The target was a HIT domain-containing protein from the Patescibacteria group.

Target sequence: MENCIFCKIVKKEIPCVKVYEDENFLAFLDIEPVMDGHLLIIPKEHVVWMQDAEDETISEIFKLSKKLMHAQKISLGCDYVVISVVGKDVPHFHVHLIPRLLNDKFSNWPTKKYQGEEANKIAEKISSAL

Starting minibinder sequence: NNHRERREAAMIEHAVYIYKLIKEAQALVDAGRFDEAKAVLDKTEREIERLAREYRKHPGGGYLVRTLATALDSVRADLAAREAQ

In silico complex, binder last:
């Protein structure tokens, strides 16, 4: 995918700070980290969304995530690691691994409340599309 | 659309070109050709500034500028260390 920044990183045409690489995956530091040690893990194969990836790719990227979370805990001393899949900025499936402390002050996502039958109606819409 | 896609392609290809300059500068540092490395690094910095001016608001533009600037700084640091020997 010639227009994808992460594909260029895989081809070594754009730089990254690499932490891990194998035949199918690359992990490197996010240059705009939430916390020190914030990692991105990508499949080398270009796929835009997680739901479009092969089942094996999804299985293996999460197994690799477990290995990398352990390394982050040991080396950085974080209490836990947040895993997140967000794809709006670069159209290439990537998993964020964000080190966190139990007592850190980073805000959670804003929340809302459902009113009346909103929750039931939304649940039915999702269930009906399965 | 076609215009957005062409603009994104141009941004990425410019970033690829800049990284080629960074790799050229590093090769010159490795060879002990420090004045030539400095000239390429100066050109590279100007190209990063141009990328930033054109694409800072484009999705991915800020990421490209920062990652290339980090790579440039690494080569400058290596040049300084080797020249001081």
């Amino acid at each position: 995918m010639e227009n994808c920044i992460f594909c260029k990183i895989v081809k070594k045409e754009i730089p990254c700070v690499k932490v891990y690489e194998d035949e199918n995956f690359l992990a490197f530091l996010d240059i705009e980290p939430v916390m020190d040690g914030h990692l991105l893990i990508i499949p080398k194969e270009h796929v835009v969304w997680m739901q479009d990836a092969e089942d094996e790719t999804i299985s293996e990227i999460f197994k690799l995530s477990k290995k990398l979370m352990h390394a982050q805990k040991i080396s950085l001393g974080c209490d836990y690691v947040v895993i997140s899949v967000v794809g709006k900025d670069v159209p290439h499936f990537h998993v964020h691994l964000i080190p966190r402390l139990l007592n850190d002050k980073f805000s959670n996502w804003p929340t809302k409340k459902y009113q009346g039958e909103e929750a039931n109606k939304i649940a039915e819409k999702i269930s009906s599309a399965l | 659309n076609n215009h957005r896609e062409r603009r994104e392609a141009a941004m990425i290809e410019h970033a690829v070109y800049i990284y080629k300059l960074i790799k050229e500068a590093q090769a010159l540092v490795d060879a002990g050709r420090f004045d030539e490395a400095k000239a390429v690094l100066d050109k590279t910095e100007r190209e990063i500034e141009r990328l930033a001016r054109e694409y800072r608001k484009h999705p991915g533009g800020g990421y490209l500028v920062r990652t290339l600037a980090t790579a440039l700084d690494s080569v400058r640091a290596d040049l300084a260390a080797r020249e001081a020997q």

All structures and binding outcomes described here were computed predictions rather than measurements.

In the first trial, p.Tyr63Trp was predicted to boost binding greatly. Tyr63, in the binder's third helix, had rested against target Ile5, Ile9 and Ile31. Tryptophan gave up Ile5, kept both Ile9 and Ile31, reached Phe28 and Glu32, and hydrogen-bonded to Asp30. Its broad indole ring probably covered this hydrophobic patch more fully while offering a donor to the acidic edge. The variant became the incumbent.

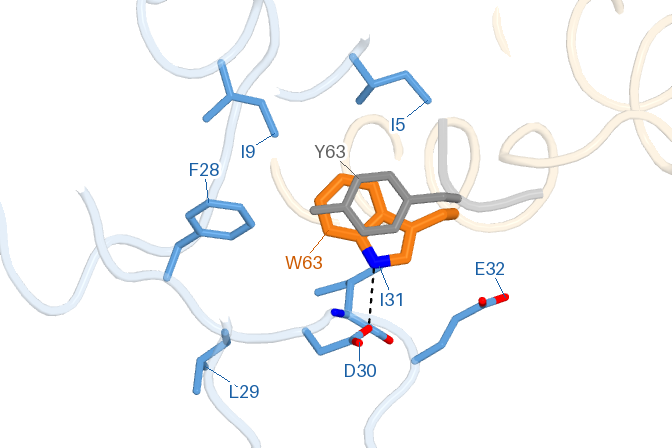
Binder p.Tyr63Trp beside target Ile9, Phe28, Asp30 and Ile31, with the old side chain gray, the new one orange and target residues blue. Each close-up shows one of several predicted models, with close polar atoms joined by dashes; the text follows the consensus of the predictions, so the two can differ.

The p.Tyr19Glu variant was predicted to engage the target less strongly than the incumbent did, and was discarded. Like tyrosine, this first-helix glutamate lay along target Glu13, Ile14 and Pro15. Binder Lys23 gained a hydrogen bond to the backbone of target Lys12, while binder Ile12 lost target Cys4. A negative charge beside target Glu13 may have been unfavorable.

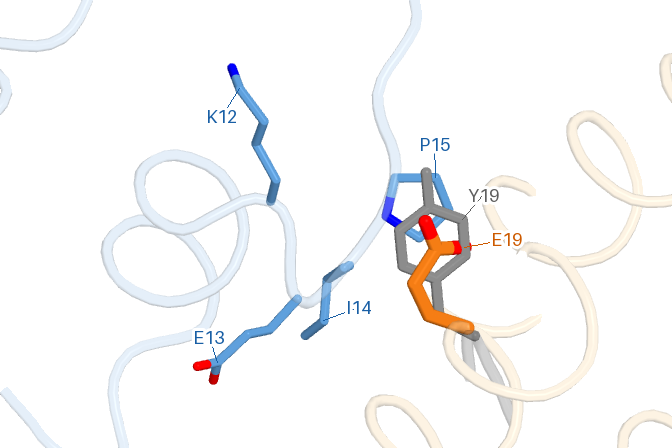
Binder p.Tyr19Glu beside target Glu13, Ile14 and Pro15.

It seemed that p.Trp63Val left predicted affinity far lower. Of the tryptophan's target partners, valine retained only Ile31, and binder Thr67 lost its hydrogen bond to the backbone of target Pro15. A new salt bridge between binder Glu13 and target Lys8 did not compensate. Hydrophobicity without reach was apparently insufficient, and Trp63 stayed.

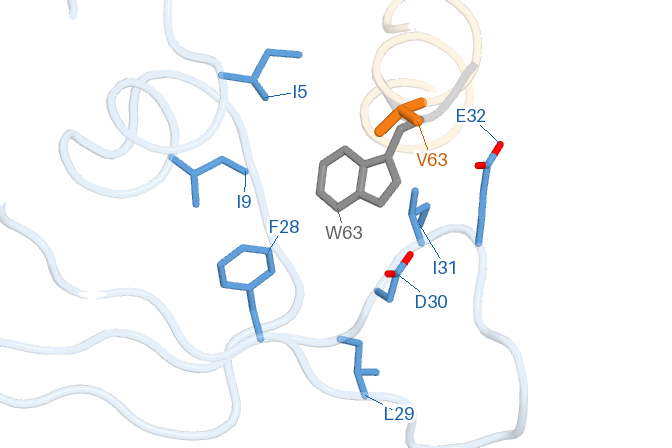
Binder p.Trp63Val beside target Ile9, Phe28, Asp30 and Ile31.

With p.Ala15Lys, p.Val16Leu, p.Trp63Asp and p.Arg66Lys together, predicted engagement faded sharply. The variant could not be placed reliably on the target and was dropped. Binder Ala15 and Val16 had both adjoined target Ile14, and Arg66 had paired with target Glu32. Replacing Trp63 with a small acid near target Asp30 was a plausible cause, although no substitution was isolated.

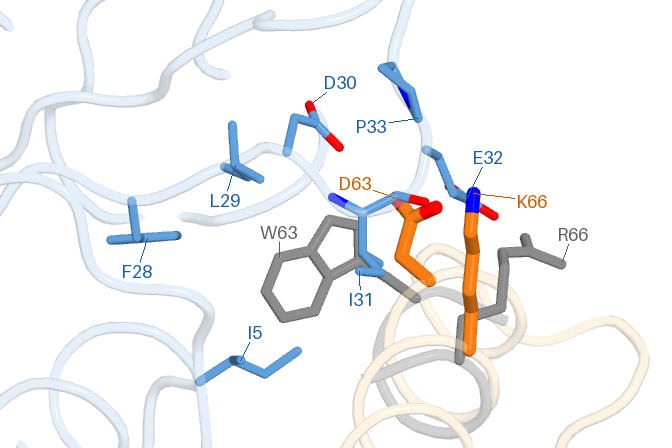
Binder p.Trp63Asp and p.Arg66Lys, laid onto the earlier pose, near target Asp30, Ile31 and Glu32.

Introduced into the incumbent, p.Tyr19Ser did not appreciably alter predicted binding and was not retained. Serine gave up the ring's contacts along target Glu13 to Pro15 but hydrogen-bonded to the Glu13 backbone, while binder Lys23 again bonded to the backbone of target Lys12. These polar contacts may have offset the lost surface, suggesting that glutamate's drawback had been its charge.

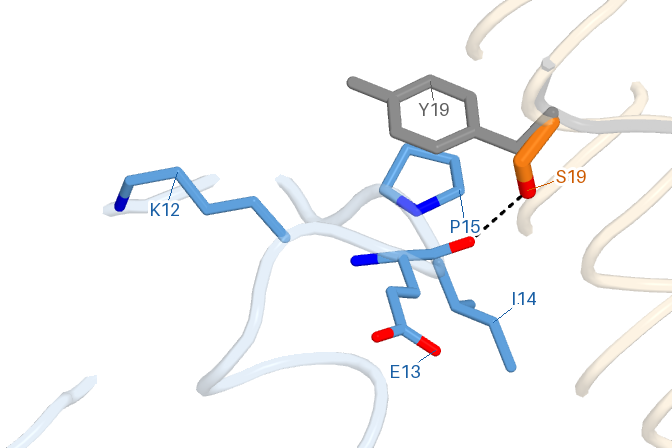
Binder p.Tyr19Ser beside target Lys12, Glu13, Ile14 and Pro15.

The p.Glu8Asn variant engaged the target more strongly than the incumbent did in the prediction. Glu8, in the binder's first helix, had lacked a stable partner. Asparagine settled against target Asn3 and hydrogen-bonded to its side chain and backbone, and the backbone of binder Ala9 also bonded to Asn3. A short amide, able to both donate and accept, appeared to suit this loop. The substitution was carried forward.

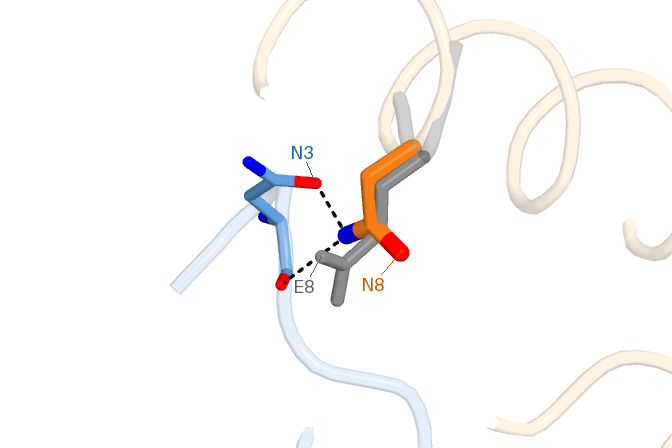
Binder p.Glu8Asn beside target Asn3.

The combination of p.Lys23His, p.Gly60Arg, p.Leu64Lys and p.Ala71Met appeared to leave predicted affinity much lower, yielded no credible bound arrangement, and was rejected. Binder Lys23 and Gly60 had only grazed the target, whereas Leu64 had lain against target Ile5 and Ile14, and Ala71 against Pro15. Burying a charge at position 64 or crowding position 71 could have been responsible, but the effects were inseparable.

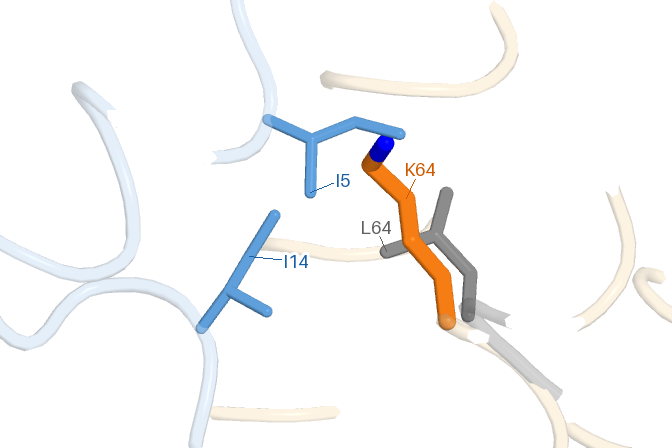
Binder p.Leu64Lys, laid onto the earlier pose, near target Ile5 and Ile14.

The p.Arg66Asp variant's predicted engagement remained steady. This third-helix residue still touched target Ile31 and Glu32, but its salt bridge to Glu32 gave way to a close pairing of like charges. That even reversal was tolerated suggested that the bridge contributed little, perhaps because water screened it. The incumbent kept arginine.

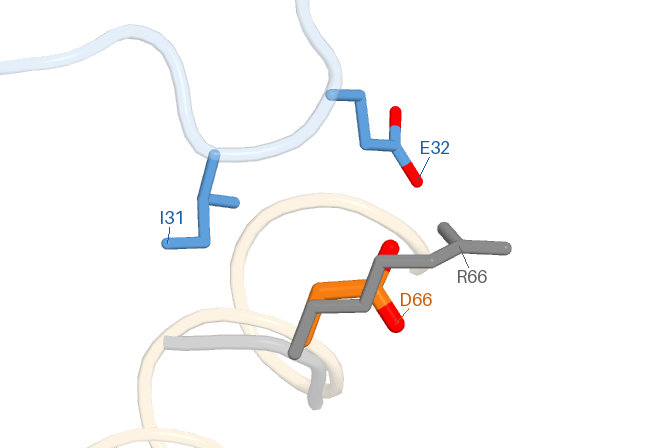
Binder p.Arg66Asp beside target Ile31 and Glu32.

Introduced together, p.Glu5Tyr, p.Tyr19Asn, p.Gly60Lys and p.Thr70Val boosted predicted binding. Binder Tyr5 lay against target Asn3, which glutamate had only brushed. Asn19 preserved contact with target Glu13 to Pro15 and hydrogen-bonded to the backbones of Lys12 and Glu13, with binder Lys23 also bonding to the Lys12 backbone. Lys60 extended to target Ile5 and Val90, and Val70 met target Ile31 with a wholly nonpolar side chain where threonine had been. Each was chemically plausible, but none could be credited alone, and all entered the incumbent.

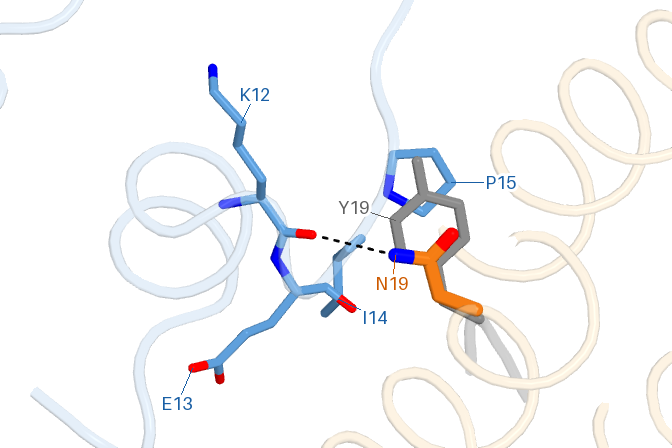
Binder p.Tyr19Asn beside target Lys12, Glu13, Ile14 and Pro15.

The p.Arg66Ser variant was predicted to engage the target about as strongly as the incumbent did, and was set aside. Serine kept contact with target Ile31 but lost Glu32, again implying that the salt bridge was dispensable.

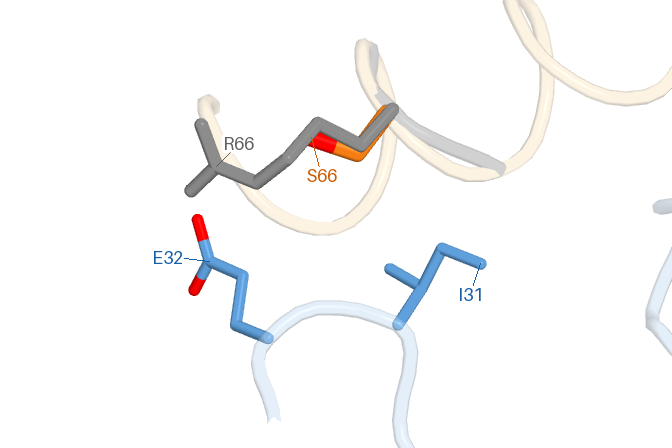
Binder p.Arg66Ser beside target Ile31 and Glu32.

It seemed that p.Ala9Leu left predicted affinity where it was. Leucine preserved the backbone hydrogen bond to target Asn3 and reached target Glu2, to which binder Tyr5 now also bonded. These additions near the target's terminus may have been too exposed to matter, and Ala9 remained.

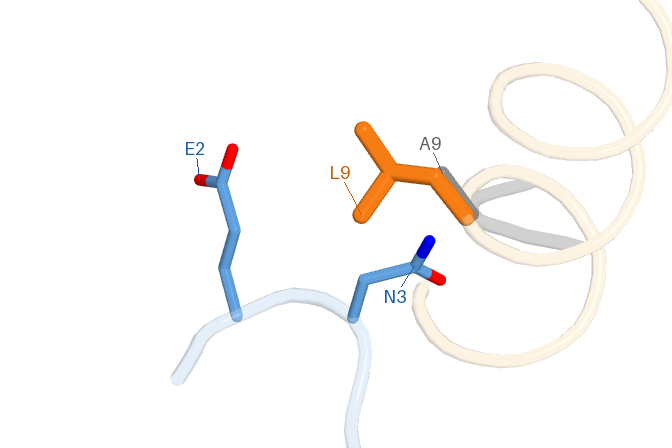
Binder p.Ala9Leu beside target Glu2 and Asn3.

With p.Gly62Ala, predicted engagement likewise held steady. Both glycine and alanine merely skimmed target Glu32 from the binder's third helix, so the added methyl group apparently had little to bury. It was not adopted.

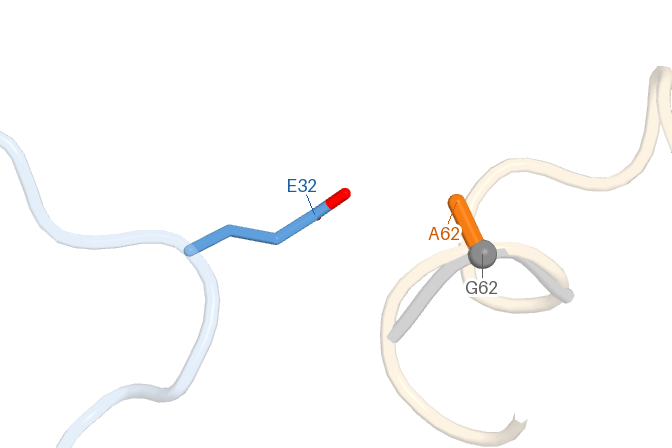
Binder p.Gly62Ala beside target Glu32.

Placed in the incumbent, p.Tyr5Gln, p.Ile12Val, p.Lys60Glu and p.Val70Ala severely impaired predicted binding. Binder Val12 kept target Asn3 and Lys8 but lost Cys4 and Ile5. Gln5 and Ala70 scarcely reached target Asn3 and Ile31, respectively, while Glu60 retained lysine's contacts. Binder Asn8 and Ala9 also lost hydrogen bonds to target Asn3. Shrinking several side chains at once probably loosened the fit, though their shares were unknown, and the set was discarded.

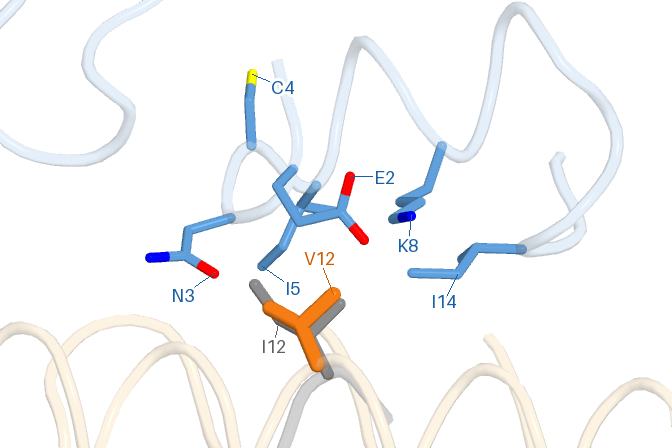
Binder p.Ile12Val near target Asn3, Cys4, Ile5 and Lys8.

The variant carrying p.Glu24Lys, p.Thr44Ala, p.Gly62Ser and p.Arg66Ser matched the incumbent in predicted engagement and did not replace it. Binder positions 24 and 44 made no lasting target contact before or after. Ser62 gained a hydrogen bond to target Glu32 as Ser66 lost the salt bridge, consistent with a permissive edge of the interface.

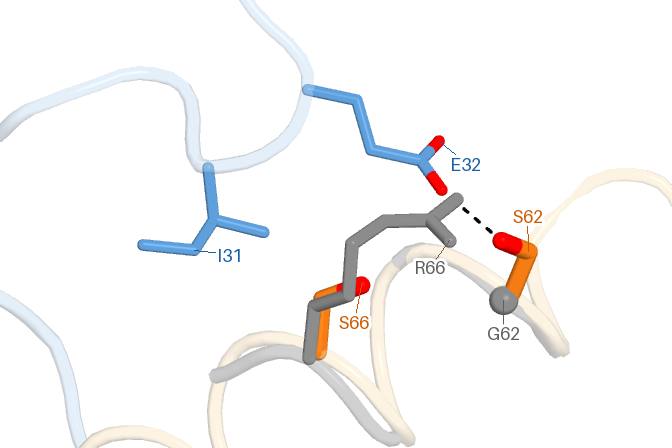
Binder p.Gly62Ser and p.Arg66Ser beside target Ile31 and Glu32.

On its own, p.Ala15Trp appeared to leave predicted affinity far lower, and no dependable complex emerged. Binder Ala15 had sat directly against target Ile14, where there was probably no room for an indole ring. Alanine was kept.

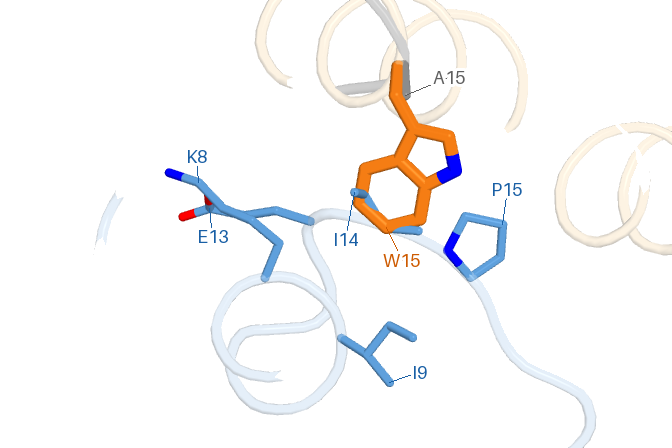
Binder p.Ala15Trp, laid onto the earlier pose, near target Glu13, Ile14 and Pro15.

The p.Ile12Leu variant's predicted engagement remained steady, and it was not taken up. Leucine preserved isoleucine's contacts with target Asn3, Cys4, Ile5 and Lys8. Nearby, binder Trp63 gained target Ile5 as Lys60 lost it, and the backbone of binder Tyr5 bonded to target Asn3. Either isomer evidently filled the site.

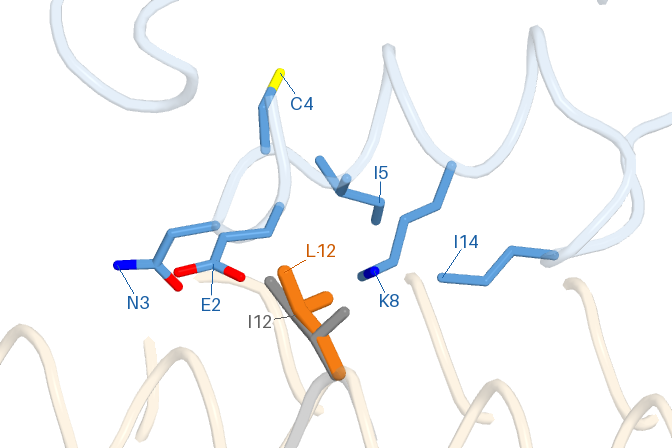
Binder p.Ile12Leu near target Asn3, Cys4, Ile5 and Lys8.

The best design overall came from the ninth trial and carried p.Glu5Tyr, p.Glu8Asn, p.Tyr19Asn, p.Gly60Lys, p.Tyr63Trp and p.Thr70Val. Its interface was modelled with confidence, and it was predicted to bind far better than the starting design.

Final sequence: NNHRYRRNAAMIEHAVYINKLIKEAQALVDAGRFDEAKAVLDKTEREIERLAREYRKHPKGGWLVRTLAVALDSVRADLAAREAQ

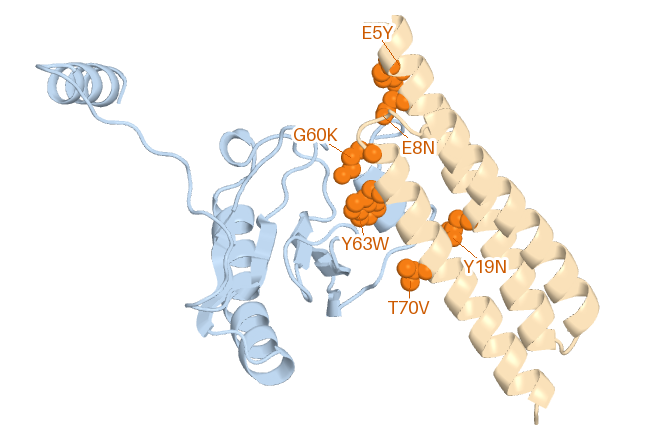
The whole final complex, with the target pale blue, the binder pale orange and side chains differing from the start as orange spheres.

The predictions favored a binder whose first and third helices covered the target's hydrophobic surface and hydrogen-bonded to the adjoining loops. Binder position 63 was best served by tryptophan, spanning target Ile9, Phe28 and Ile31 and bonding to Asp30. Position 12 suited isoleucine or leucine, while Val16, Leu64, Leu68, Val70 and Ala71 supplied further nonpolar contacts, though none of these was tested alone. Neutral polar groups suited the loops: asparagine at position 8 for target Asn3 and, on less direct evidence, at position 19 for the backbone of target Lys12 and Glu13. Binder positions 9, 62 and 66 tolerated change without gain. The predictions argued against a small residue at position 63, a bulky one at 15, an acid at 19 and, more tentatively, a charge at 64 or the trimming of several contact residues together.